# A nanobody against a Nostocales PqqD family protein

A phenylalanine on one of its helices marked the chosen site on the target, a PqqD family protein from Nostocales. Around it lay other helical residues, several of them acidic, and a strand bearing neighbouring tyrosines. All structures and binding effects described here came from computation, and none was measured.

Target sequence: MNQVTSILNQKLSIPENVLAQELNGEIVILNMDSETYYSLNSVGSRIWQLLANSENVETAMQQLLQIYLVDETALLRDVTEFVKELSKEELLISYDSQELEEESLL

Starting nanobody (VHH): EVQLVESGGGLVQTGDSLRLSCAASGSDSLLARAAWFRQAPGKQRELVARVLGEFGAQYADFAKVRFTISRDTAKQTVYLQMSSLRPEDTAVYYCAVTVGSQTYWGQGTQVTVSS

Residues were numbered sequentially along each chain, without an antibody numbering scheme. At the start, the binder's CDR2 loop made most of the contacts, with F55, A57 and Y59 forming main-chain hydrogen bonds to the target's N41, S39 and Y37, respectively. Binder R33 and R50 formed salt bridges with target E85, and R50 also paired with E89. Framework residues D61 and K64 met target Y37.

Each variant was built on and compared with the baseline, the best design up to that point. All substitutions were in the binder's CDR2.

## A57P

With A57P present, the binder's hold on the target was predicted to loosen. A57 had shared a main-chain hydrogen bond with target S39, whereas the proline variant could not be placed reliably. Proline lacks an amide hydrogen and restricts the backbone, so it probably disrupted pairing with the target strand. Alanine stayed.

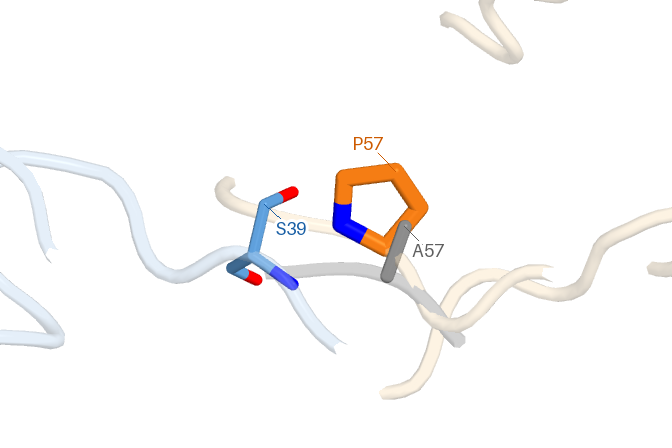
A57P laid onto the earlier design's pose beside target S39, with the old side chain gray, the new one orange and the target blue. The close-ups each come from a single predicted structure, whose polar contacts are dashed; only those that persist from model to model count as bonds in the text.

## F55W

F55W left the modelled hold tighter than the baseline's. The phenylalanine had rested against target V43, G44, I47, D78 and F82. Tryptophan kept these contacts and the main-chain bond to N41, and added packing against N41 and V79. Its larger ring may have filled this mostly nonpolar pocket more fully in the loop as it then stood.

Nearby, binder L52 reached target E85, while binder E54 lost its backbone bond to N41 and moved against the similarly charged D78. F55W was carried forward.

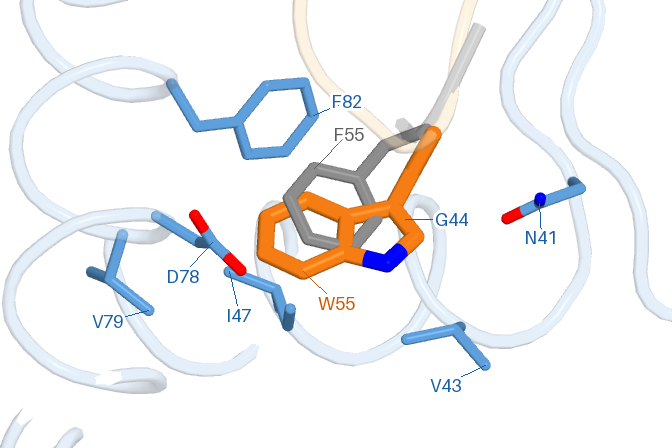
F55W among target N41, V43, G44, I47, D78, V79 and F82.

## W55M

The W55M substitution sharply decreased the binder's predicted affinity. Tryptophan had spanned the pocket from target N41 to F82, but methionine gave no dependable binding geometry. Losing the rigid ring may have mattered in this baseline, though there were no new contacts to explain the size of the drop. W55 was retained.

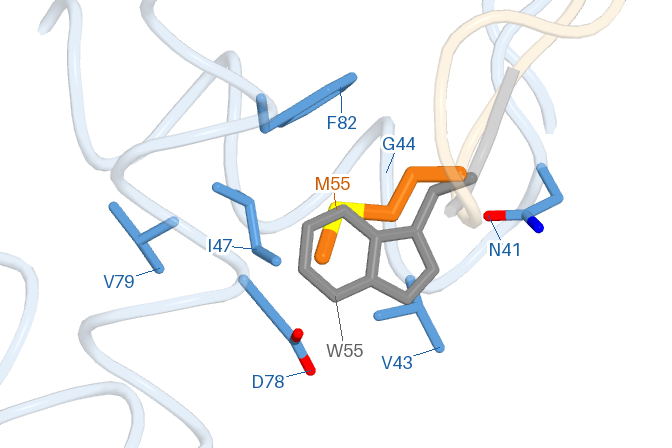
W55M with target N41, V43, I47, V79 and F82.

## G56M

Once G56M was introduced, binding was expected to increase over the baseline. Glycine had only grazed target S39 and L40. Methionine lay against Y38, L40, E85 and L86, apparently filling vacant space between strand and helix with a flexible, nonpolar chain. Binder L52 also gained contact with target E89, and binder E54 drew away from the like charge of target D78. M56 joined the baseline.

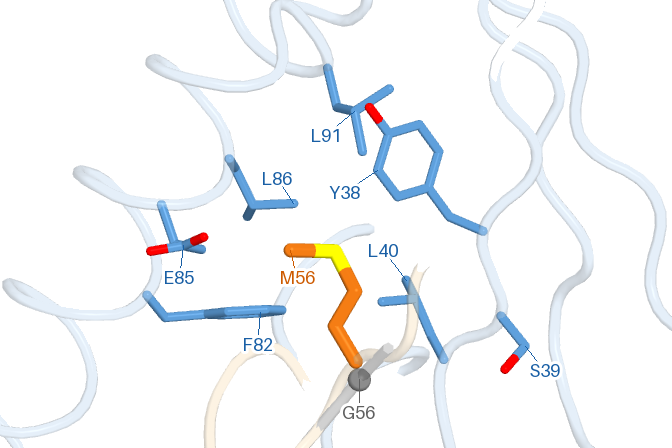
G56M with target Y38, S39, L40, E85 and L86.

## Q58N

With Q58N in place, the computed hold loosened. Glutamine had lain across target T36 and Y38. The shorter asparagine kept Y38 and formed a hydrogen bond to the backbone of Y37, but lost T36, and binder L52 parted from target E85. The new bond seemingly did not repay the lost packing, and Q58 stayed.

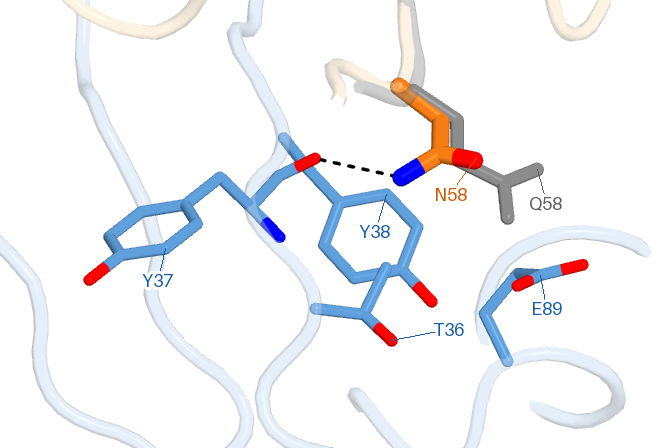
Q58N beside target T36, Y37, Y38 and E89.

## W55S and Q58W

W55S and Q58W together left the predicted hold far looser than the baseline's. W55 had occupied the pocket by target F82, and Q58 had covered target T36 and Y38. No trustworthy complex emerged for the variant. Serine may have emptied the pocket while tryptophan crowded the strand, but this variant could not separate the effects. Neither substitution was kept.

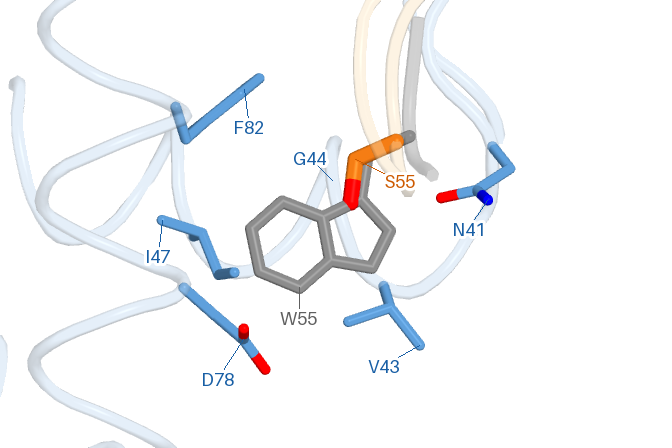
W55S from the paired substitution, with target N41, V43, I47, D78 and F82.

## Q58F

The Q58F substitution greatly decreased the binder's computed affinity. Phenylalanine touched target T36 and Y38, just as glutamine had. Elsewhere, binder M56 gained target F82 and binder L52 lost target E85. These modest shifts did not explain so large a loss. The baseline kept its glutamine.

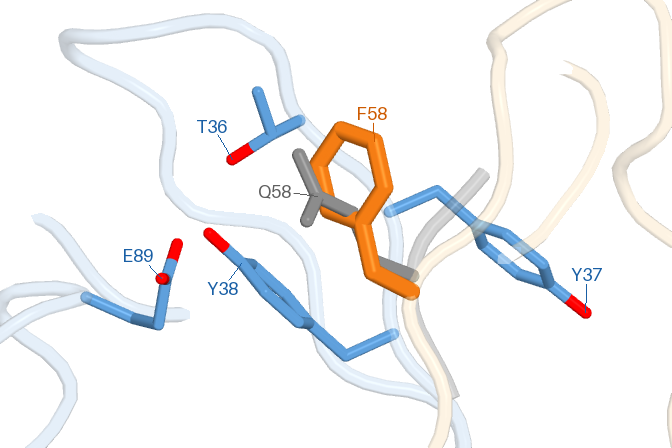
Q58F near target T36, Y37, Y38 and E89.

## Y59V

For the Y59V variant, binding was expected to rise relative to the baseline. Tyrosine had contributed a main-chain hydrogen bond to target Y37. Valine preserved it and also nestled against Y37 and Y38. As a β-branched residue, valine favors an extended backbone, which may have suited close pairing with the target strand. Y59V was adopted alongside F55W and G56M.

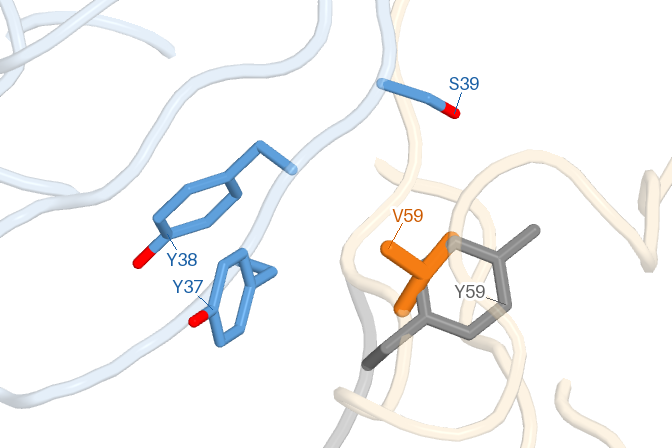
Y59V alongside target Y37, Y38 and S39.

## W55S

With W55S as the only substitution, the hold was predicted to slacken. Serine maintained the main-chain bond to target N41 and still touched F82, but gave up the packing against N41, V43, G44, I47 and D78. A small polar side chain presumably left much of the pocket unfilled. The baseline was unchanged.

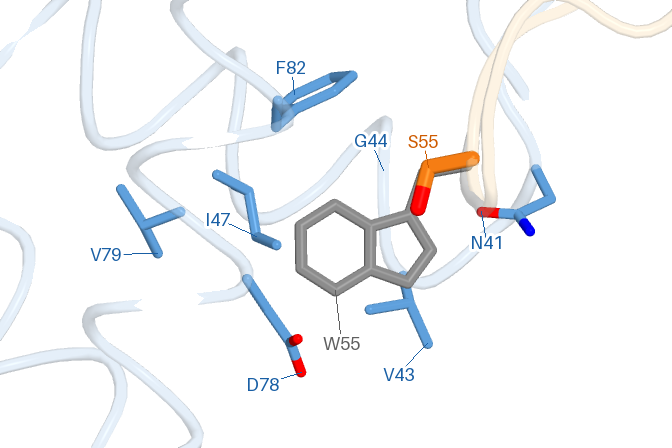
W55S with target N41, V43, G44, I47, D78 and F82.

## W55T and Q58W

The pairing of W55T with Q58W left the modelled hold much weaker than the baseline's. The old side chains had met the target's F82 pocket and its T36 and Y38, while the variant had no reliable bound arrangement. This echoed the earlier pair containing Q58W, although neither threonine at 55 nor tryptophan at 58 was tested alone. Both were dropped.

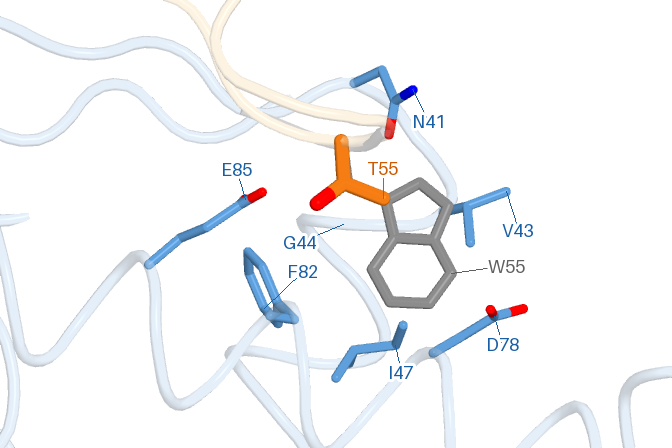
W55T from the paired substitution, with target N41, V43, I47, F82 and E85.

## W55L

The W55L substitution did not appreciably alter the binder's predicted affinity. Leucine kept the main-chain bond to target N41 and contact with V43, G44 and F82, while losing packing against N41, I47 and D78. An aromatic ring thus appeared dispensable in this baseline. The contrast with methionine might have reflected leucine's branched shape, or support from binder M56 and V59, which the methionine variant lacked. With no gain, W55 stayed.

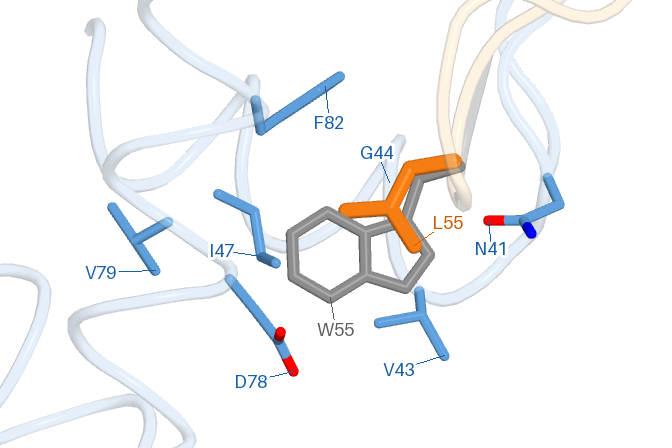
W55L among target N41, V43, G44, I47, D78 and F82.

## A57V

Once A57V was made, binding was expected to fall below the baseline's. Valine retained alanine's main-chain bond to target S39 and added packing against that residue, so the contacts alone did not account for the decline. A branched side chain may have fitted awkwardly where the backbones ran close together. Alanine was kept.

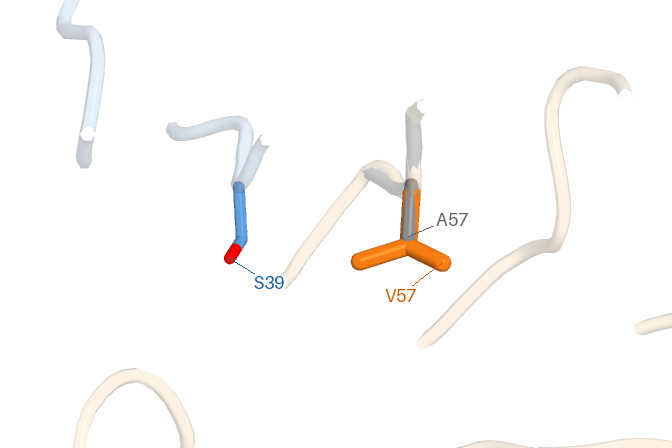
A57V next to target S39.

## L52E

With L52E present, the predicted grip on the target loosened. Leucine had leaned against target Y38 and E89. Glutamate lost that packing and brought a negative charge close to E89, so repulsion and the loss of nonpolar contact were both plausible causes. The substitution was discarded.

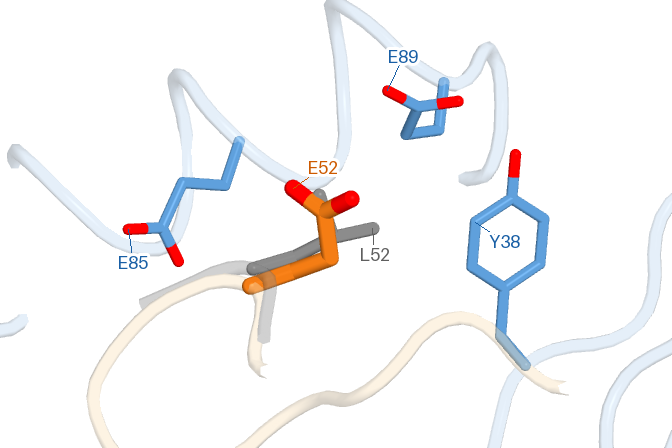
L52E with target Y38, E85 and E89.

## E54V

E54V left the computed hold about as it was in the baseline. Both residues hydrogen-bonded to target N41 through their backbone, an interaction that needed no particular side chain. Binder M56 gained contact with target F82, but neither this nor removing the negative charge brought a clear benefit. E54V was not carried forward.

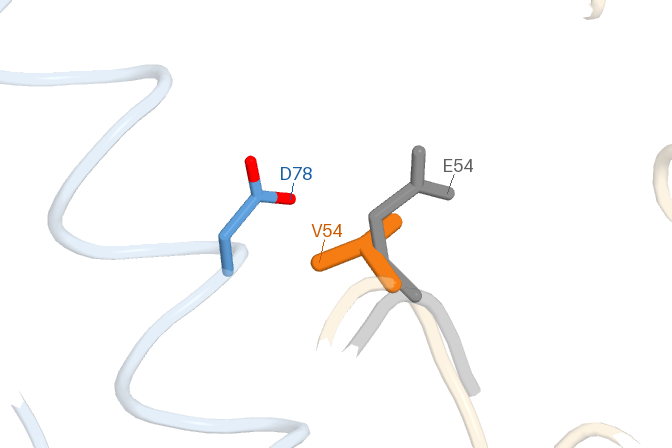
E54V near target D78.

## L52F

The L52F substitution markedly decreased the binder's modelled affinity. Phenylalanine kept leucine's contacts with target Y38 and E89 and added E85, but the rest of the loop shifted. Binder M56 traded target E85 for F82 and L91, binder W55 lost its packing against N41, and binder V59 lost its packing against Y37. The ring may have been too bulky to fit without unsettling its neighbours. Leucine remained in the baseline.

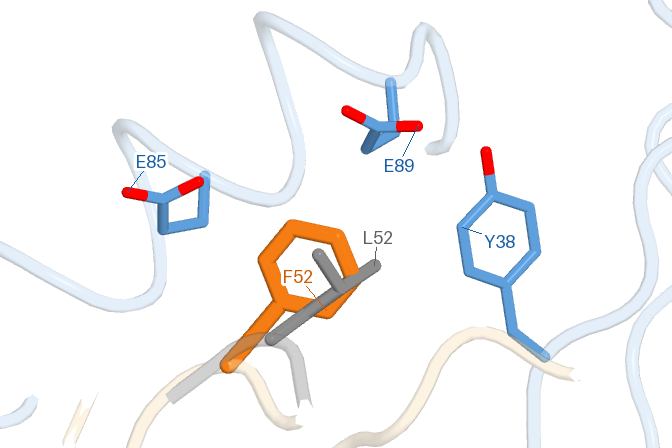
L52F beside target Y38, E85 and E89.

## L52I and E54I

Once L52I and E54I were combined, binding was expected to increase relative to the baseline. I52 kept target Y38 and E89 and added E85, as phenylalanine had, but with no losses elsewhere. I54 preserved the backbone bond to target N41 and settled against D78 without glutamate's like charge.

Compact, uncharged side chains may have suited the carbon portions of these acidic residues. Neither substitution was tested alone, so the gain belonged to the pair, and both entered the baseline.

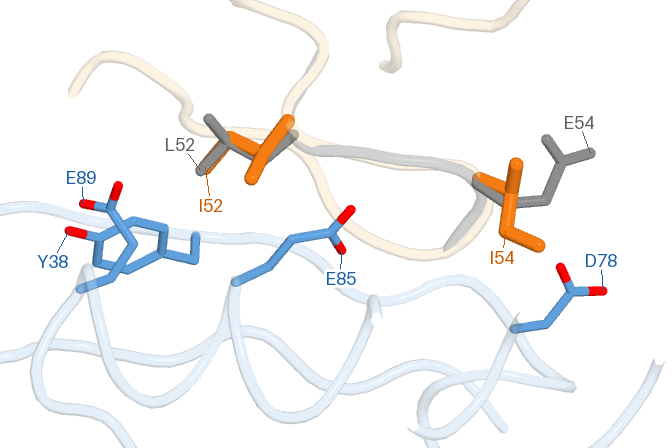
L52I and E54I with target Y38, D78, E85 and E89.

## I54L and A57P

With both I54L and A57P present, the hold was predicted to loosen greatly. I54 had engaged target N41 and D78, and A57 had bonded to target S39, but the variant's position on the target was uncertain. Proline was the likelier cause, given its earlier effect alone, although leucine could have contributed. Neither was retained.

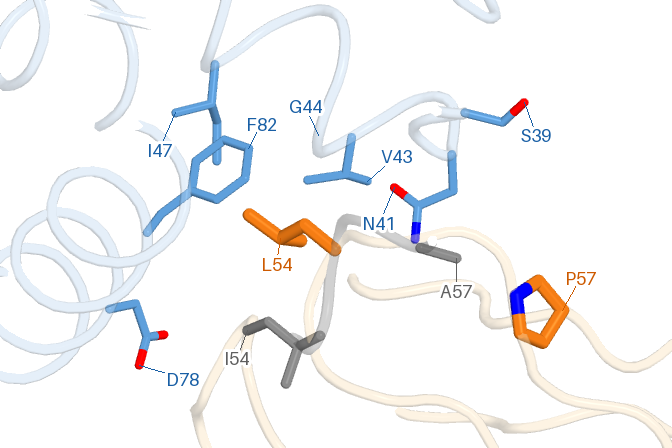
I54L and A57P with target S39, N41, D78 and F82.

## V59R

V59R left the predicted hold far looser than the baseline's. Arginine kept the main-chain bond to target Y37 and gained a salt bridge with E26 and a hydrogen bond to S39. However, it lost valine's packing against Y37 and Y38. The polar gains probably failed to cover that loss and the cost of ordering and partly desolvating a long, charged side chain. V59 stayed.

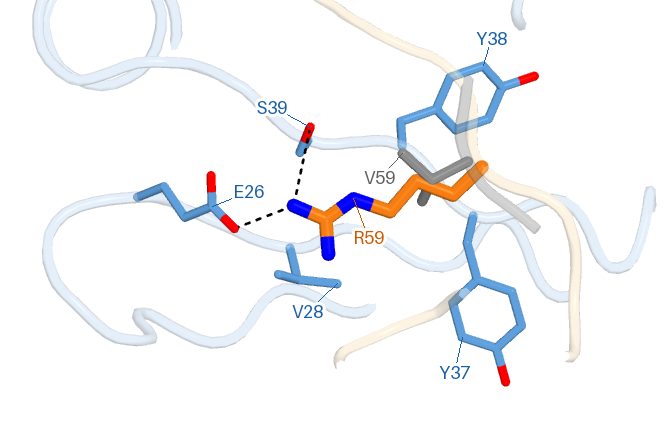
V59R among target E26, V28, Y37, Y38 and S39.

## W55F

The W55F substitution made little difference to the binder's computed affinity. Phenylalanine retained the main-chain bond to target N41 and contact with V43, G44, I47, D78 and F82, giving up packing against N41 and V79. Tryptophan's earlier advantage therefore seemed to depend on the surrounding loop, which had since changed. The baseline kept W55.

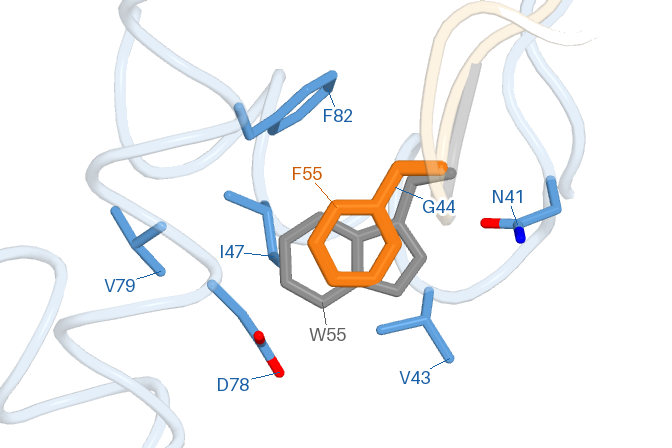
W55F among target N41, V43, G44, I47, D78, V79 and F82.

## L52I, E54I, F55W, G56M and Y59V combined

The best design carried these five substitutions. It was predicted to bind far better than the starting nanobody, and its interface was modelled with confidence.

Final sequence: EVQLVESGGGLVQTGDSLRLSCAASGSDSLLARAAWFRQAPGKQRELVARVIGIWMAQVADFAKVRFTISRDTAKQTVYLQMSSLRPEDTAVYYCAVTVGSQTYWGQGTQVTVSS

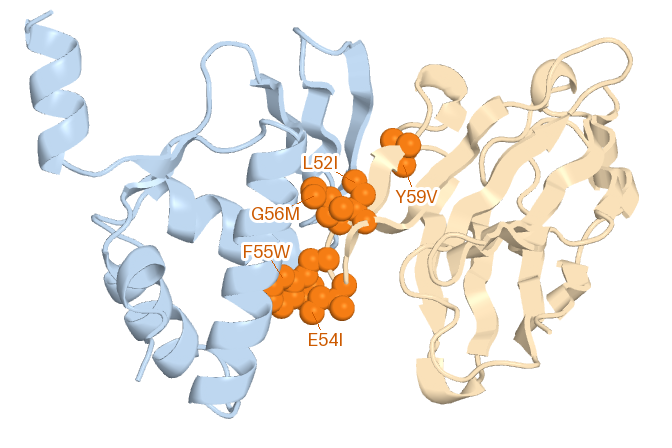
The whole final complex, with the target pale blue, the binder pale orange and the side chains that differed from the start as orange spheres.

The predictions favored a CDR2 that followed the target's backbone, with binder positions 55, 57 and 59 bonded to N41, S39 and Y37. Along this stretch they preferred a small alanine at 57, glutamine at 58 across target T36 and Y38, and a compact valine at 59 against the tyrosines. The framework extended the interface, with D61 and K64 at target Y37 and V65 at target L23, though these positions were never varied.

Toward the helices, the predictions favored nonpolar side chains of suitable shape. Binder position 55 took tryptophan in the pocket by target V43, G44 and F82, with leucine or phenylalanine doing about as well in later baselines. Methionine at 56 bridged target Y38 and L40 to E85 and L86. Isoleucines at 52 and 54, favored as a pair, covered target Y38 and the acidic D78, E85 and E89.

In the binder, the predictions argued against proline or valine at 57, glutamate or phenylalanine at 52, asparagine or phenylalanine at 58, and arginine at 59. Serine and methionine at 55 also fared poorly where they were tried. Added hydrogen bonds or a salt bridge did not improve predicted binding when they came at the expense of close packing along the target strand.